Antibody Fv substitutions against methionine–tRNA ligase

A loop methionine, surrounded by residues from both antibody chains, sat at the centre of the site on the target, a methionine–tRNA ligase from candidate-phyla bacteria.

Target sequence: MATIDDFHKIEMKVGTIISTEEIEGSDKLLKLKVDFGEESPRQVLSGIKNKVSTEALVGKQFPFVTNLEPRKMMGLESQAMILGAGDGEVFALFNPTNEVPSGTKLK

Starting Fv: VH: QITLKESGPTLVKPTQTLTLTCTFSGFSFTGSGIVMSWIRQPPGKALEWLALILADGLKLNNPSLKSRLTVTKDTSKNQVVLTMTNMDPVDTATYYCARATPDIGYGYWGQGTLVTVSS VL: DIQMTQSPSSLSTSVGDRVTITCRASQGIYDGLAWYQQKPGKAPKLLIYEASTLASGVASRFSGSGSGTDFTFTISSLQPEDVATYFCQQLYDVPLTFGQGTKLEIK

Predicted structure:
Amino acid sequence: MATIDDFHKIEMKVGTIISTEEIEGSDKLLKLKVDFGEESPRQVLSGIKNKVSTEALVGKQFPFVTNLEPRKMMGLESQAMILGAGDGEVFALFNPTNEVPSGTKLK
Amino acid sequence: QITLKESGPTLVKPTQTLTLTCTFSGFSFTGSGIVMSWIRQPPGKALEWLALILADGLKLNNPSLKSRLTVTKDTSKNQVVLTMTNMDPVDTATYYCARATPDIGYGYWGQGTLVTVSS
Amino acid sequence: DIQMTQSPSSLSTSVGDRVTITCRASQGIYDGLAWYQQKPGKAPKLLIYEASTLASGVASRFSGSGSGTDFTFTISSLQPEDVATYFCQQLYDVPLTFGQGTKLEIK
């Protein structure tokens, strides 16, 4: 059973996707540059290629987990994790109802 | 059709430097996620990953061989080159060029070239 | 370095039998694992990636499962053409280590 203290160990922030880049030859992976109001954008590697259009991503805000150990793929780092809902054919991302500053914490 | 082919010497003397060239076709090595690599297999033994290079020039080497390995690319010739210094008989292996993406792994391999290191 | 311990090292069984091979990683690698088939004198062939995804053109009798540190590769019904050596490889961090291989033979 998770406690409220367990929940508070996870840091979630609103990130603004600045750009996306497809990885040639990959069937699932997008490379995202995400602004969290930090000195520089973070690189995020996410398996959402072909599940969401570029129009739904670039310039838009989404919740991310920001304090996990960076995930590695062949030694390349992913520095945050976008939150999604769904499994297989059903998939959705989440947007704030109002724009907030990049880096705004979720509670 | 994606193809990869290794070329270079098949016999090298101890202490010499090995240079192998991977020539590929069917894709452009300008994609941000394409990973070109060298992997070797001593006769009858497990595969050993040696190094990778990305189109932007990022390189990662096997730490156990780091000072001996150099990987370079020539995008205009569709080539990736492995240089390995101070060869020893234990380096006798089939050397493969391979192409990957971070999520899929090594979907394309050359046929390999056997390099024998002996006096 | 992440060590990959593959079991068994060799296996002899009959056509039509179910074959199971395991790999254990020395630390968590999420689903960053691939399985390869290698026949004598040939380069490896990718069968499974991301632990459980079947590569294009690969027969459906091959499957993979697992995440974290423990992974399983299965051939549901062994065919004569499946005689080969099978390797796992972790794709989480460099060096991108392989298991030592499982030599599969038919009785």
């Amino acid at each position: 059973m998770a406690t409220i203290d367990d929940f508070h160990k996870i840091e979630m922030k609103v990130g603004t996707i600045i750009s996306t880049e497809e990885i040639e030859g990959s069937d699932k992976l997008l490379k995202l540059k995400v602004d969290f109001g930090e000195e520089s954008p973070r690189q995020v590697l996410s398996g959402i290629k072909n599940k969401v259009s570029t129009e739904a991503l670039v310039g838009k805000q989404f919740p991310f987990v920001t304090n996990l150990e960076p995930r590695k793929m062949m030694g390349l780092e992913s520095q945050a994790m976008i939150l999604g809902a769904g499994d297989g054919e059903v998939f959705a991302l989440f947007n704030p109802t109002n724009e907030v500053p990049s880096g705004t914490k979720l509670k | 059709q994606i193809t990869l082919k290794e070329s270079g010497p098949t016999l090298v003397k101890p202490t010499q430097t090995l240079t192998l060239t991977c020539t590929f076709s069917g894709f452009s090595f300008t994609g941000s996620g394409i990973v070109m690599s060298w992997i070797r297999q001593p006769p009858g033994k497990a595969l050993e990953w040696l190094a990778l290079i990305l189109a932007d020039g990022l390189k990662l080497n096997n730490p156990s061989l780091k000072s001996r390995l150099t990987v370079t690319k020539d995008t205009s010739k569709n080539q990736v080159v492995l240089t390995m210094t101070n060869m020893d008989p234990v380096d006798t292996a089939t050397y493969y060029c391979a192409r990957a993406t971070p999520d899929i792994g090594y979907g394309y391999w050359g046929q390999g070239t056997l390099v024998t290191v002996s006096s | 370095d992440i060590q990959m311990t593959q079991s068994p090292s060799s296996l002899s069984t009959s056509v039509g039998d179910r074959v199971t091979i395991t790999c254990r990683a020395s630390q968590g690698i999420y689903d960053g694992l691939a399985w390869y088939q290698q026949k004598p004198g040939k380069a490896p062939k990718l069968l499974i990636y991301e632990a459980s995804t079947l590569a294009s053109g690969v027969a459906s009798r091959f499957s993979g499962s697992g995440s974290g540190t423990d992974f399983t590769f299965t051939i549901s019904s062994l065919q004569p053409e499946d005689v080969a050596t099978y390797f796992c490889q972790q794709l989480y961090d460099v060096p991108l280590t392989f298991g030592q291989g499982t030599k599969l033979e038919i009785k």

All structures and outcomes here were computed from models of the interface, not measured. H: and L: mark the antibody's heavy and light chains, and unprefixed residues, such as that methionine, M74, belong to the target. Numbering is sequential along each chain.

Step 1. Here H:D103L + L:Y92I sharply lowered predicted binding. In CDR-H3, H:D103 had hydrogen-bonded to S26 and rested against L29. In CDR-L3, L:Y92 had lain along K72 and made backbone hydrogen bonds with M74 and G75. The variant could not be placed reliably, but leucine cannot supply the side-chain bond to S26, which may have contributed.

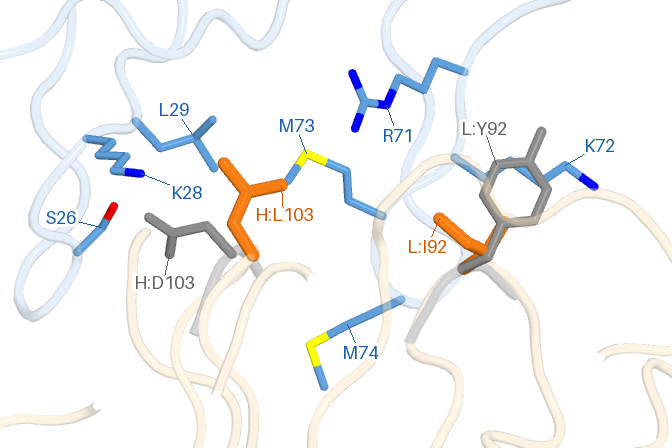
H:D103L + L:Y92I laid onto the earlier design's pose, with old side chains gray, new ones orange and target residues, including S26, L29, K72 and M74, blue. Each close-up shows one of several predicted models, with close polar atoms joined by dashes; some don't hold up in repeat predictions, and the text doesn't count them.

Step 2. The H:P102L + H:Y106W + L:E50W variant was a weaker predicted binder than the current lead, still the starting Fv. H:P102 had nestled against L29, M73 and M74, H:Y106 had contacted M74, and L:E50 in CDR-L2 had formed a salt bridge with K28. The new arrangement was uncertain, leaving added bulk and lost charge as possible causes.

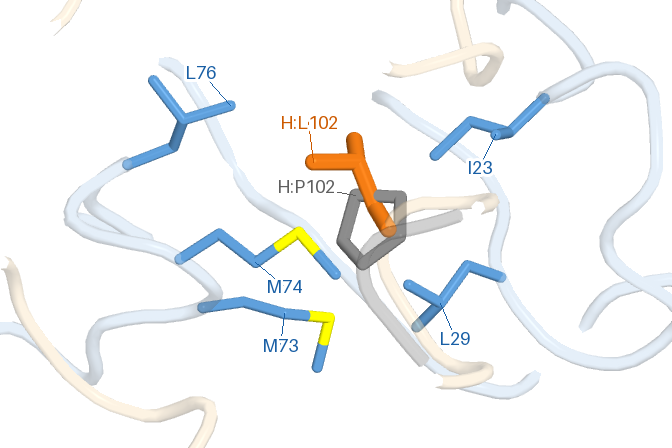
H:P102L among target residues I23, L29, M73, M74 and L76.

Step 3. H:L52R + H:L60I + L:Y49A seemed to diminish modelled affinity greatly. Both CDR-H2 leucines had only grazed the M74 loop, while framework residue L:Y49 had hydrogen-bonded to D27. No dependable pose emerged. A charge beside the nonpolar methionine, or the loss of the tyrosine ring, could have been costly.

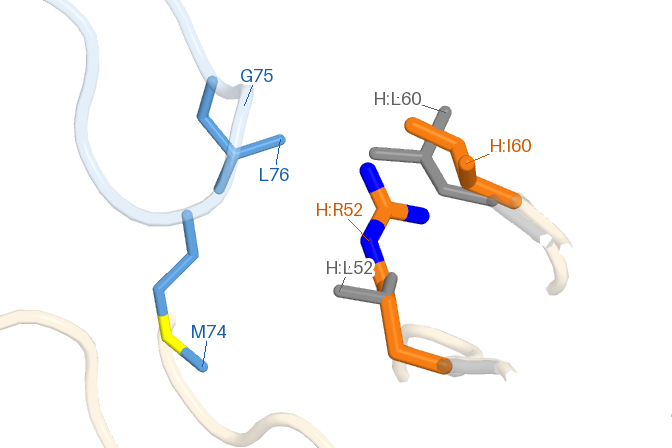
H:L52R + H:L60I overlaid on the earlier pose, near M74, G75 and L76.

Step 4. Here H:V35F + L:Y30Q + L:L96V lowered computed binding. H:V35 in CDR-H1 and L:L96 in CDR-L3 had both pressed against M74, and L:Y30 in CDR-L1 had leaned on R71. Reshaping the methionine's surroundings or taking an aromatic ring from the arginine may have hurt, though the model was too uncertain to tell.

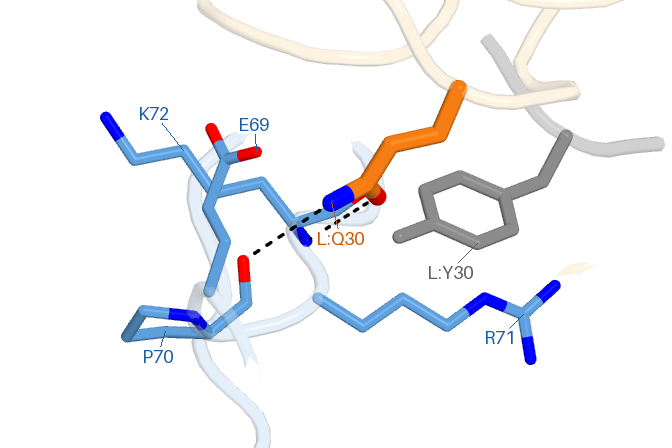
L:Y30Q beside E69, P70, R71 and K72.

Step 5. The H:S32R + H:L60I + L:L91Y variant was about level with the current lead in predicted binding. In CDR-H1, H:R32 gained a salt bridge to E21, which serine had hardly reached, but its nearness to positively charged K31 perhaps offset that. H:I60 lost leucine's faint contacts, and L:Y91 in CDR-L3 preserved the backbone bond and packing with M74. The substitutions were not kept.

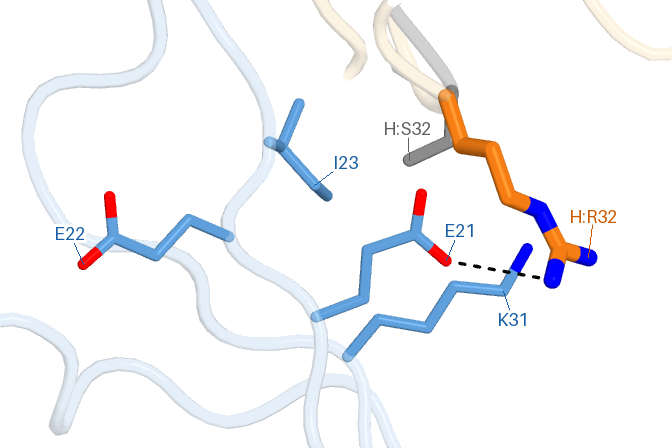
H:S32R beside E21, E22, I23 and K31.

Step 6. L:Y30R + L:Y49W seemed to diminish predicted affinity. The tyrosines had contacted R71 and D27, respectively, and their replacements could not be located with confidence. Repulsion between L:R30 and R71 was plausible, as was a cost from losing the L:Y30 ring, as in step 4.

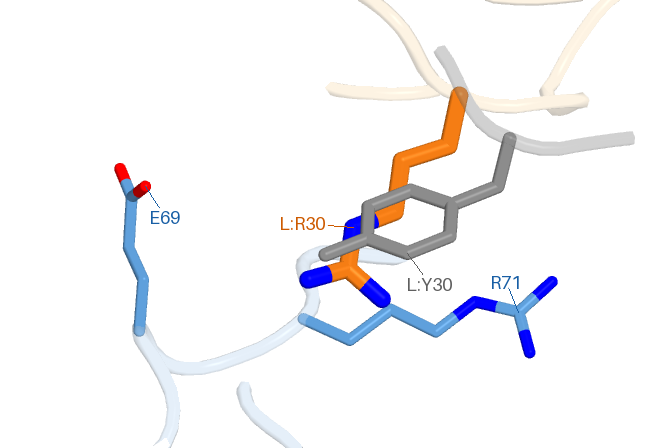
L:Y30R near E69 and R71.

Step 7. Here H:L60M + H:D103N + H:Y106F lowered modelled binding. H:L60 had brushed the M74 loop, and H:Y106 had sat against M74. Asparagine at H:103 could in principle still bond to S26 while easing aspartate's repulsion with D27. With no trustworthy pose, the contacts did not explain the decline.

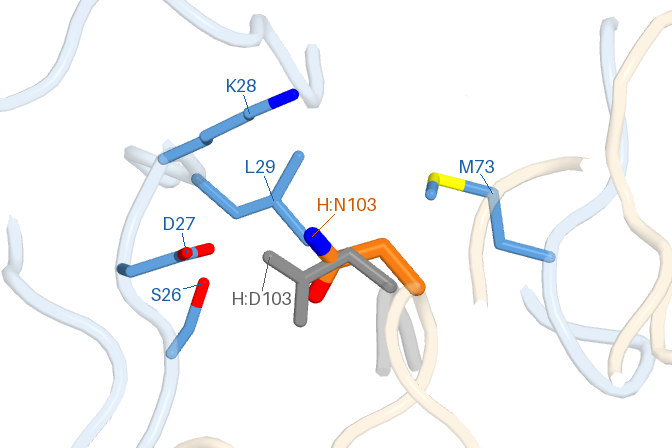
H:D103N superimposed on the earlier pose, with S26, D27, K28 and L29.

Step 8. The L:Y30E + L:E50W + L:V94L variant was computed to be a weaker binder than the current lead. It gave up the ring against R71 and the acid paired with K28, and enlarged a CDR-L3 residue at the fringe of M74 and G75. Its geometry was unresolved, and any attraction between L:E30 and R71 apparently fell short of compensating.

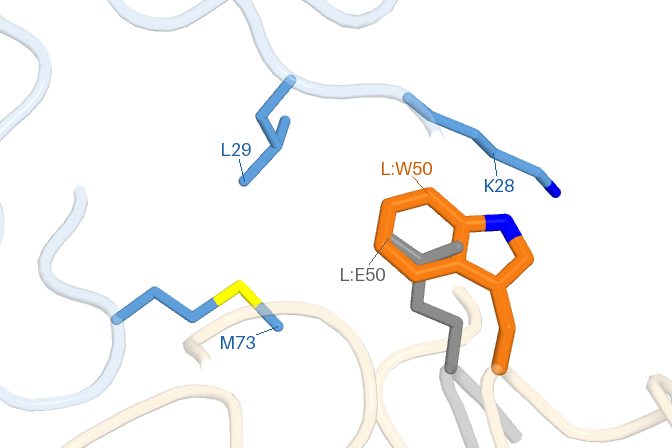
L:E50W beside K28, L29 and M73.

Step 9. H:S32T + L:L96N seemed to leave predicted affinity roughly intact. Unlike the loosely engaged serine, H:T32 hydrogen-bonded to E21 and made a backbone bond with E24. Meanwhile, polar L:N96 lost most of leucine's contact with M74. Gain and loss may have cancelled, and the current lead stayed.

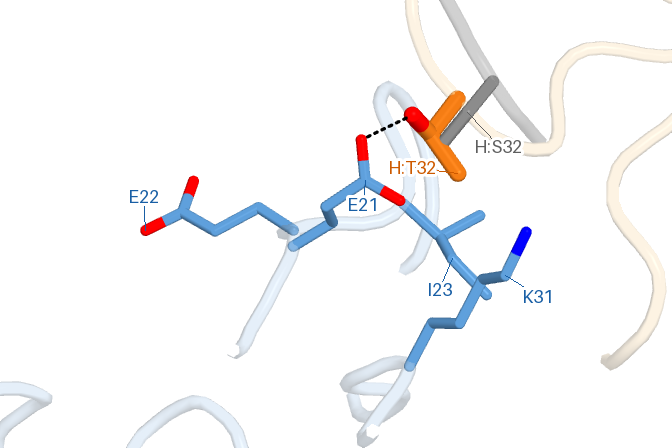
H:S32T beside E21, E22, I23 and K31.

Step 10. Here H:I34V + H:D103M + L:D93H lowered computed binding steeply. H:I34 in CDR-H1 had rested on E24, H:D103 had bonded to S26, and L:D93 in CDR-L3 had formed a salt bridge with K72. Removing both carboxylates was a likely cost, although no reliable structure confirmed it.

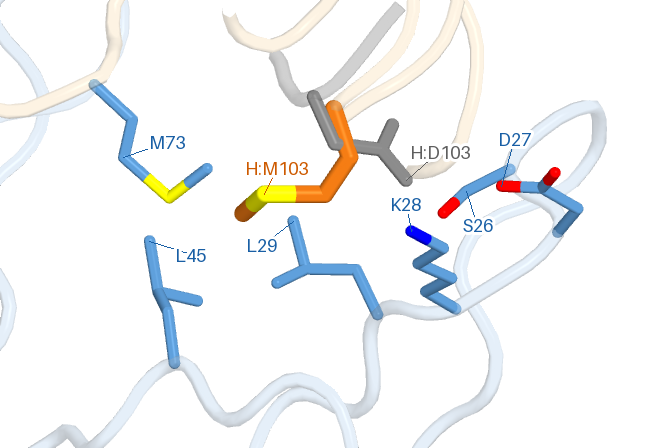
H:D103M laid onto the earlier pose, near S26, D27, K28, L29 and M73.

Step 11. The H:S32R + H:I104N variant was a weaker predicted binder than the current lead. H:S32 had only skimmed E21 to I23, as H:I104 in CDR-H3 had G25 to D27, and the new contacts were uncertain. Since H:R32 had been tolerated in step 5, suspicion fell on H:I104N, though it was not isolated.

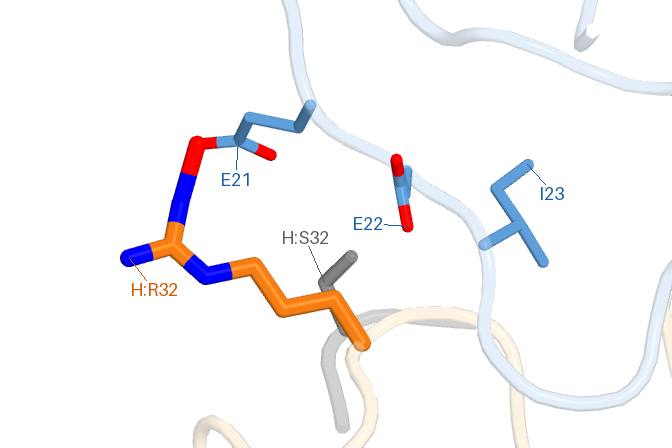
H:S32R near E21, E22 and I23.

Step 12. H:I34V + L:L91I seemed to enhance modelled affinity, and both were carried forward. H:V34 still met E24, and L:I91 retained the backbone bond and packing with M74. Elsewhere, H:P102 gained contact with L76, while H:D103 lost its packing against S26 and L:Y49 its bond to D27. These conservative substitutions may have let the interface settle differently, but the contacts offered no clear cause.

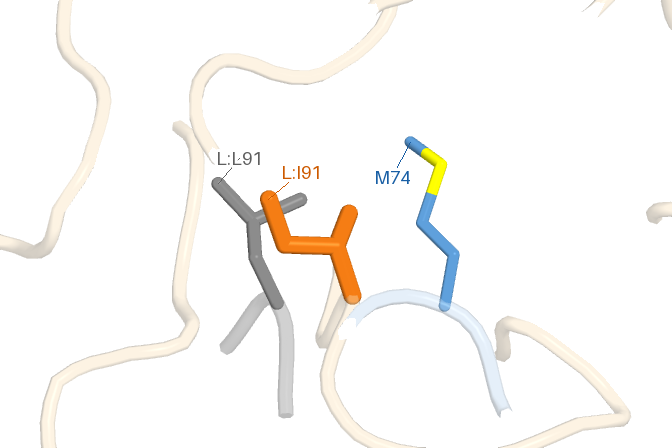
L:L91I beside M74.

Step 13. Here H:L60K + L:G32S raised predicted binding, and the pair joined the current lead. H:L60 had by then rested against G75, which lysine scarcely reached. In CDR-L1, L:S32 lightly touched R71 and K72, where glycine had made no lasting contact. Such marginal changes left the gain unexplained.

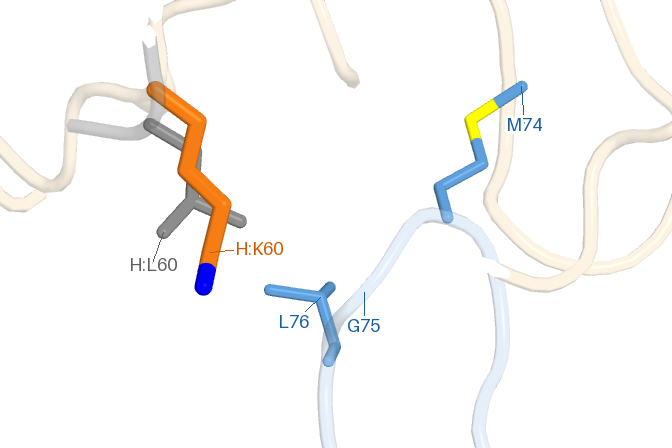
H:L60K near M74, G75 and L76.

Step 14. The H:G33H + L:Y92R variant was a far weaker predicted binder than the current lead and was dropped. In CDR-H1, glycine had only grazed E21 and I23, whereas H:H33 pressed against I23 and hydrogen-bonded to K31. L:R92 kept the backbone bonds to M74 and G75 but lost tyrosine's packing with K72. That loss, with a positive charge added near R71 and K72, was a plausible cause, though the histidine could also have contributed.

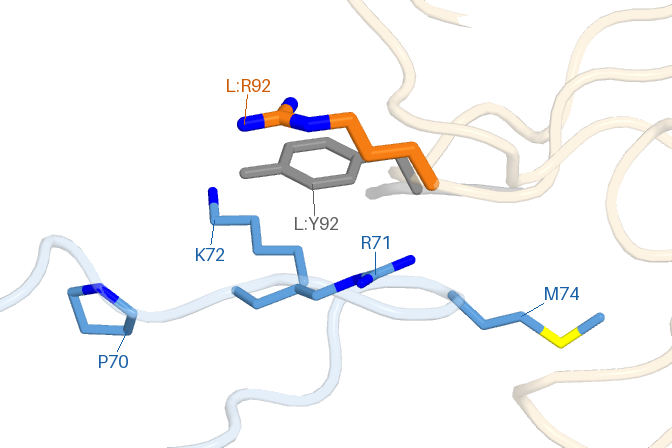
L:Y92R beside P70, R71, K72 and M74.

Step 15. H:G33L + H:A55T + H:Y106F seemed to enhance computed affinity, and all three were kept. H:L33 replaced glycine's faint contacts with packing against E21 and I23 and backbone bonds to E22 and E24. Nearby, H:F27 gained contact with E24, and H:S32 met E22 and hydrogen-bonded to E24. H:T55 in CDR-H2, like alanine, made no stable contact, and H:F106 stayed against M74. Packing was lost between H:V35 and M74, H:T101 and I23, and H:P102 and M73. Closer engagement of CDR-H1 probably outweighed these losses, but no single substitution could be credited.

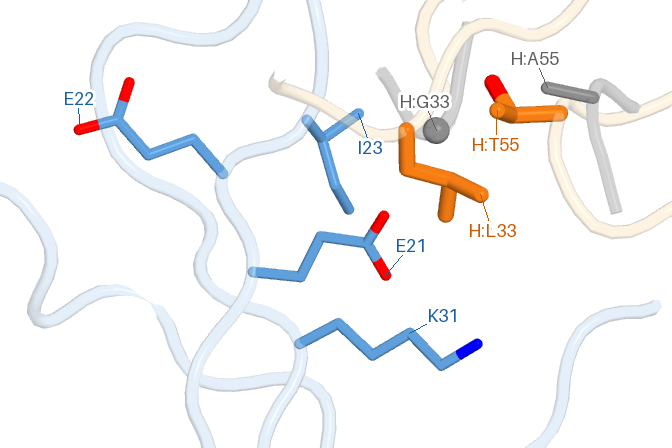
H:G33L + H:A55T with E21, E22, I23 and K31.

The best design came from step 15 and was predicted to bind far better than the start, with a confidently modelled interface. It carried H:G33L + H:I34V + H:A55T + H:L60K + H:Y106F + L:G32S + L:L91I.

Final Fv: VH: QITLKESGPTLVKPTQTLTLTCTFSGFSFTGSLVVMSWIRQPPGKALEWLALILTDGLKKNNPSLKSRLTVTKDTSKNQVVLTMTNMDPVDTATYYCARATPDIGFGYWGQGTLVTVSS VL: DIQMTQSPSSLSTSVGDRVTITCRASQGIYDSLAWYQQKPGKAPKLLIYEASTLASGVASRFSGSGSGTDFTFTISSLQPEDVATYFCQQIYDVPLTFGQGTKLEIK

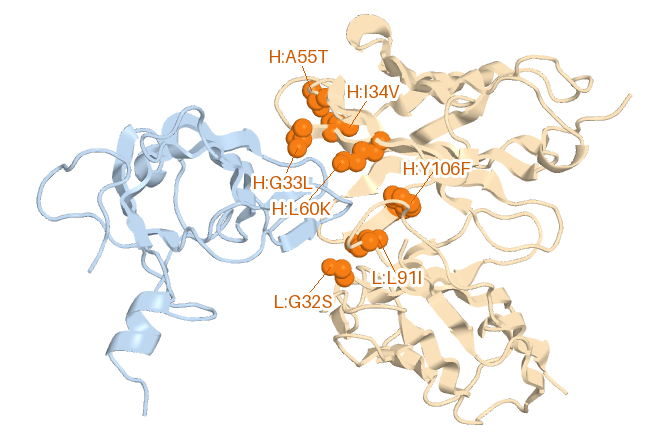
The whole final complex, with the target pale blue, the binder pale orange and side chains that differ from the start as orange spheres.

The predictions favored a nonpolar enclosure for M74, supplied by H:A100, H:F106, L:I91 and L:L96, with the backbones of L:I91 and L:Y92 bonding to its loop. Around it, they favored acids facing the target's bases: L:D31 with R71, L:D93 with K72, L:E50 with K28 and H:D56 with K31. Tyrosines at L:30 and L:92 lay against R71 and K72, and H:D103 hydrogen-bonded to S26. Along E21 to E24, the preferred design combined aliphatic side chains at H:33 and H:34 with backbone pairing and a salt bridge from H:R99 to E24.

The predictions disfavored every variant that replaced H:D103, L:Y30, L:E50 or L:Y92, although each carried other substitutions too. On that evidence, the changes to avoid were removing those acids and rings, and placing arginine beside the target's R71 and K72.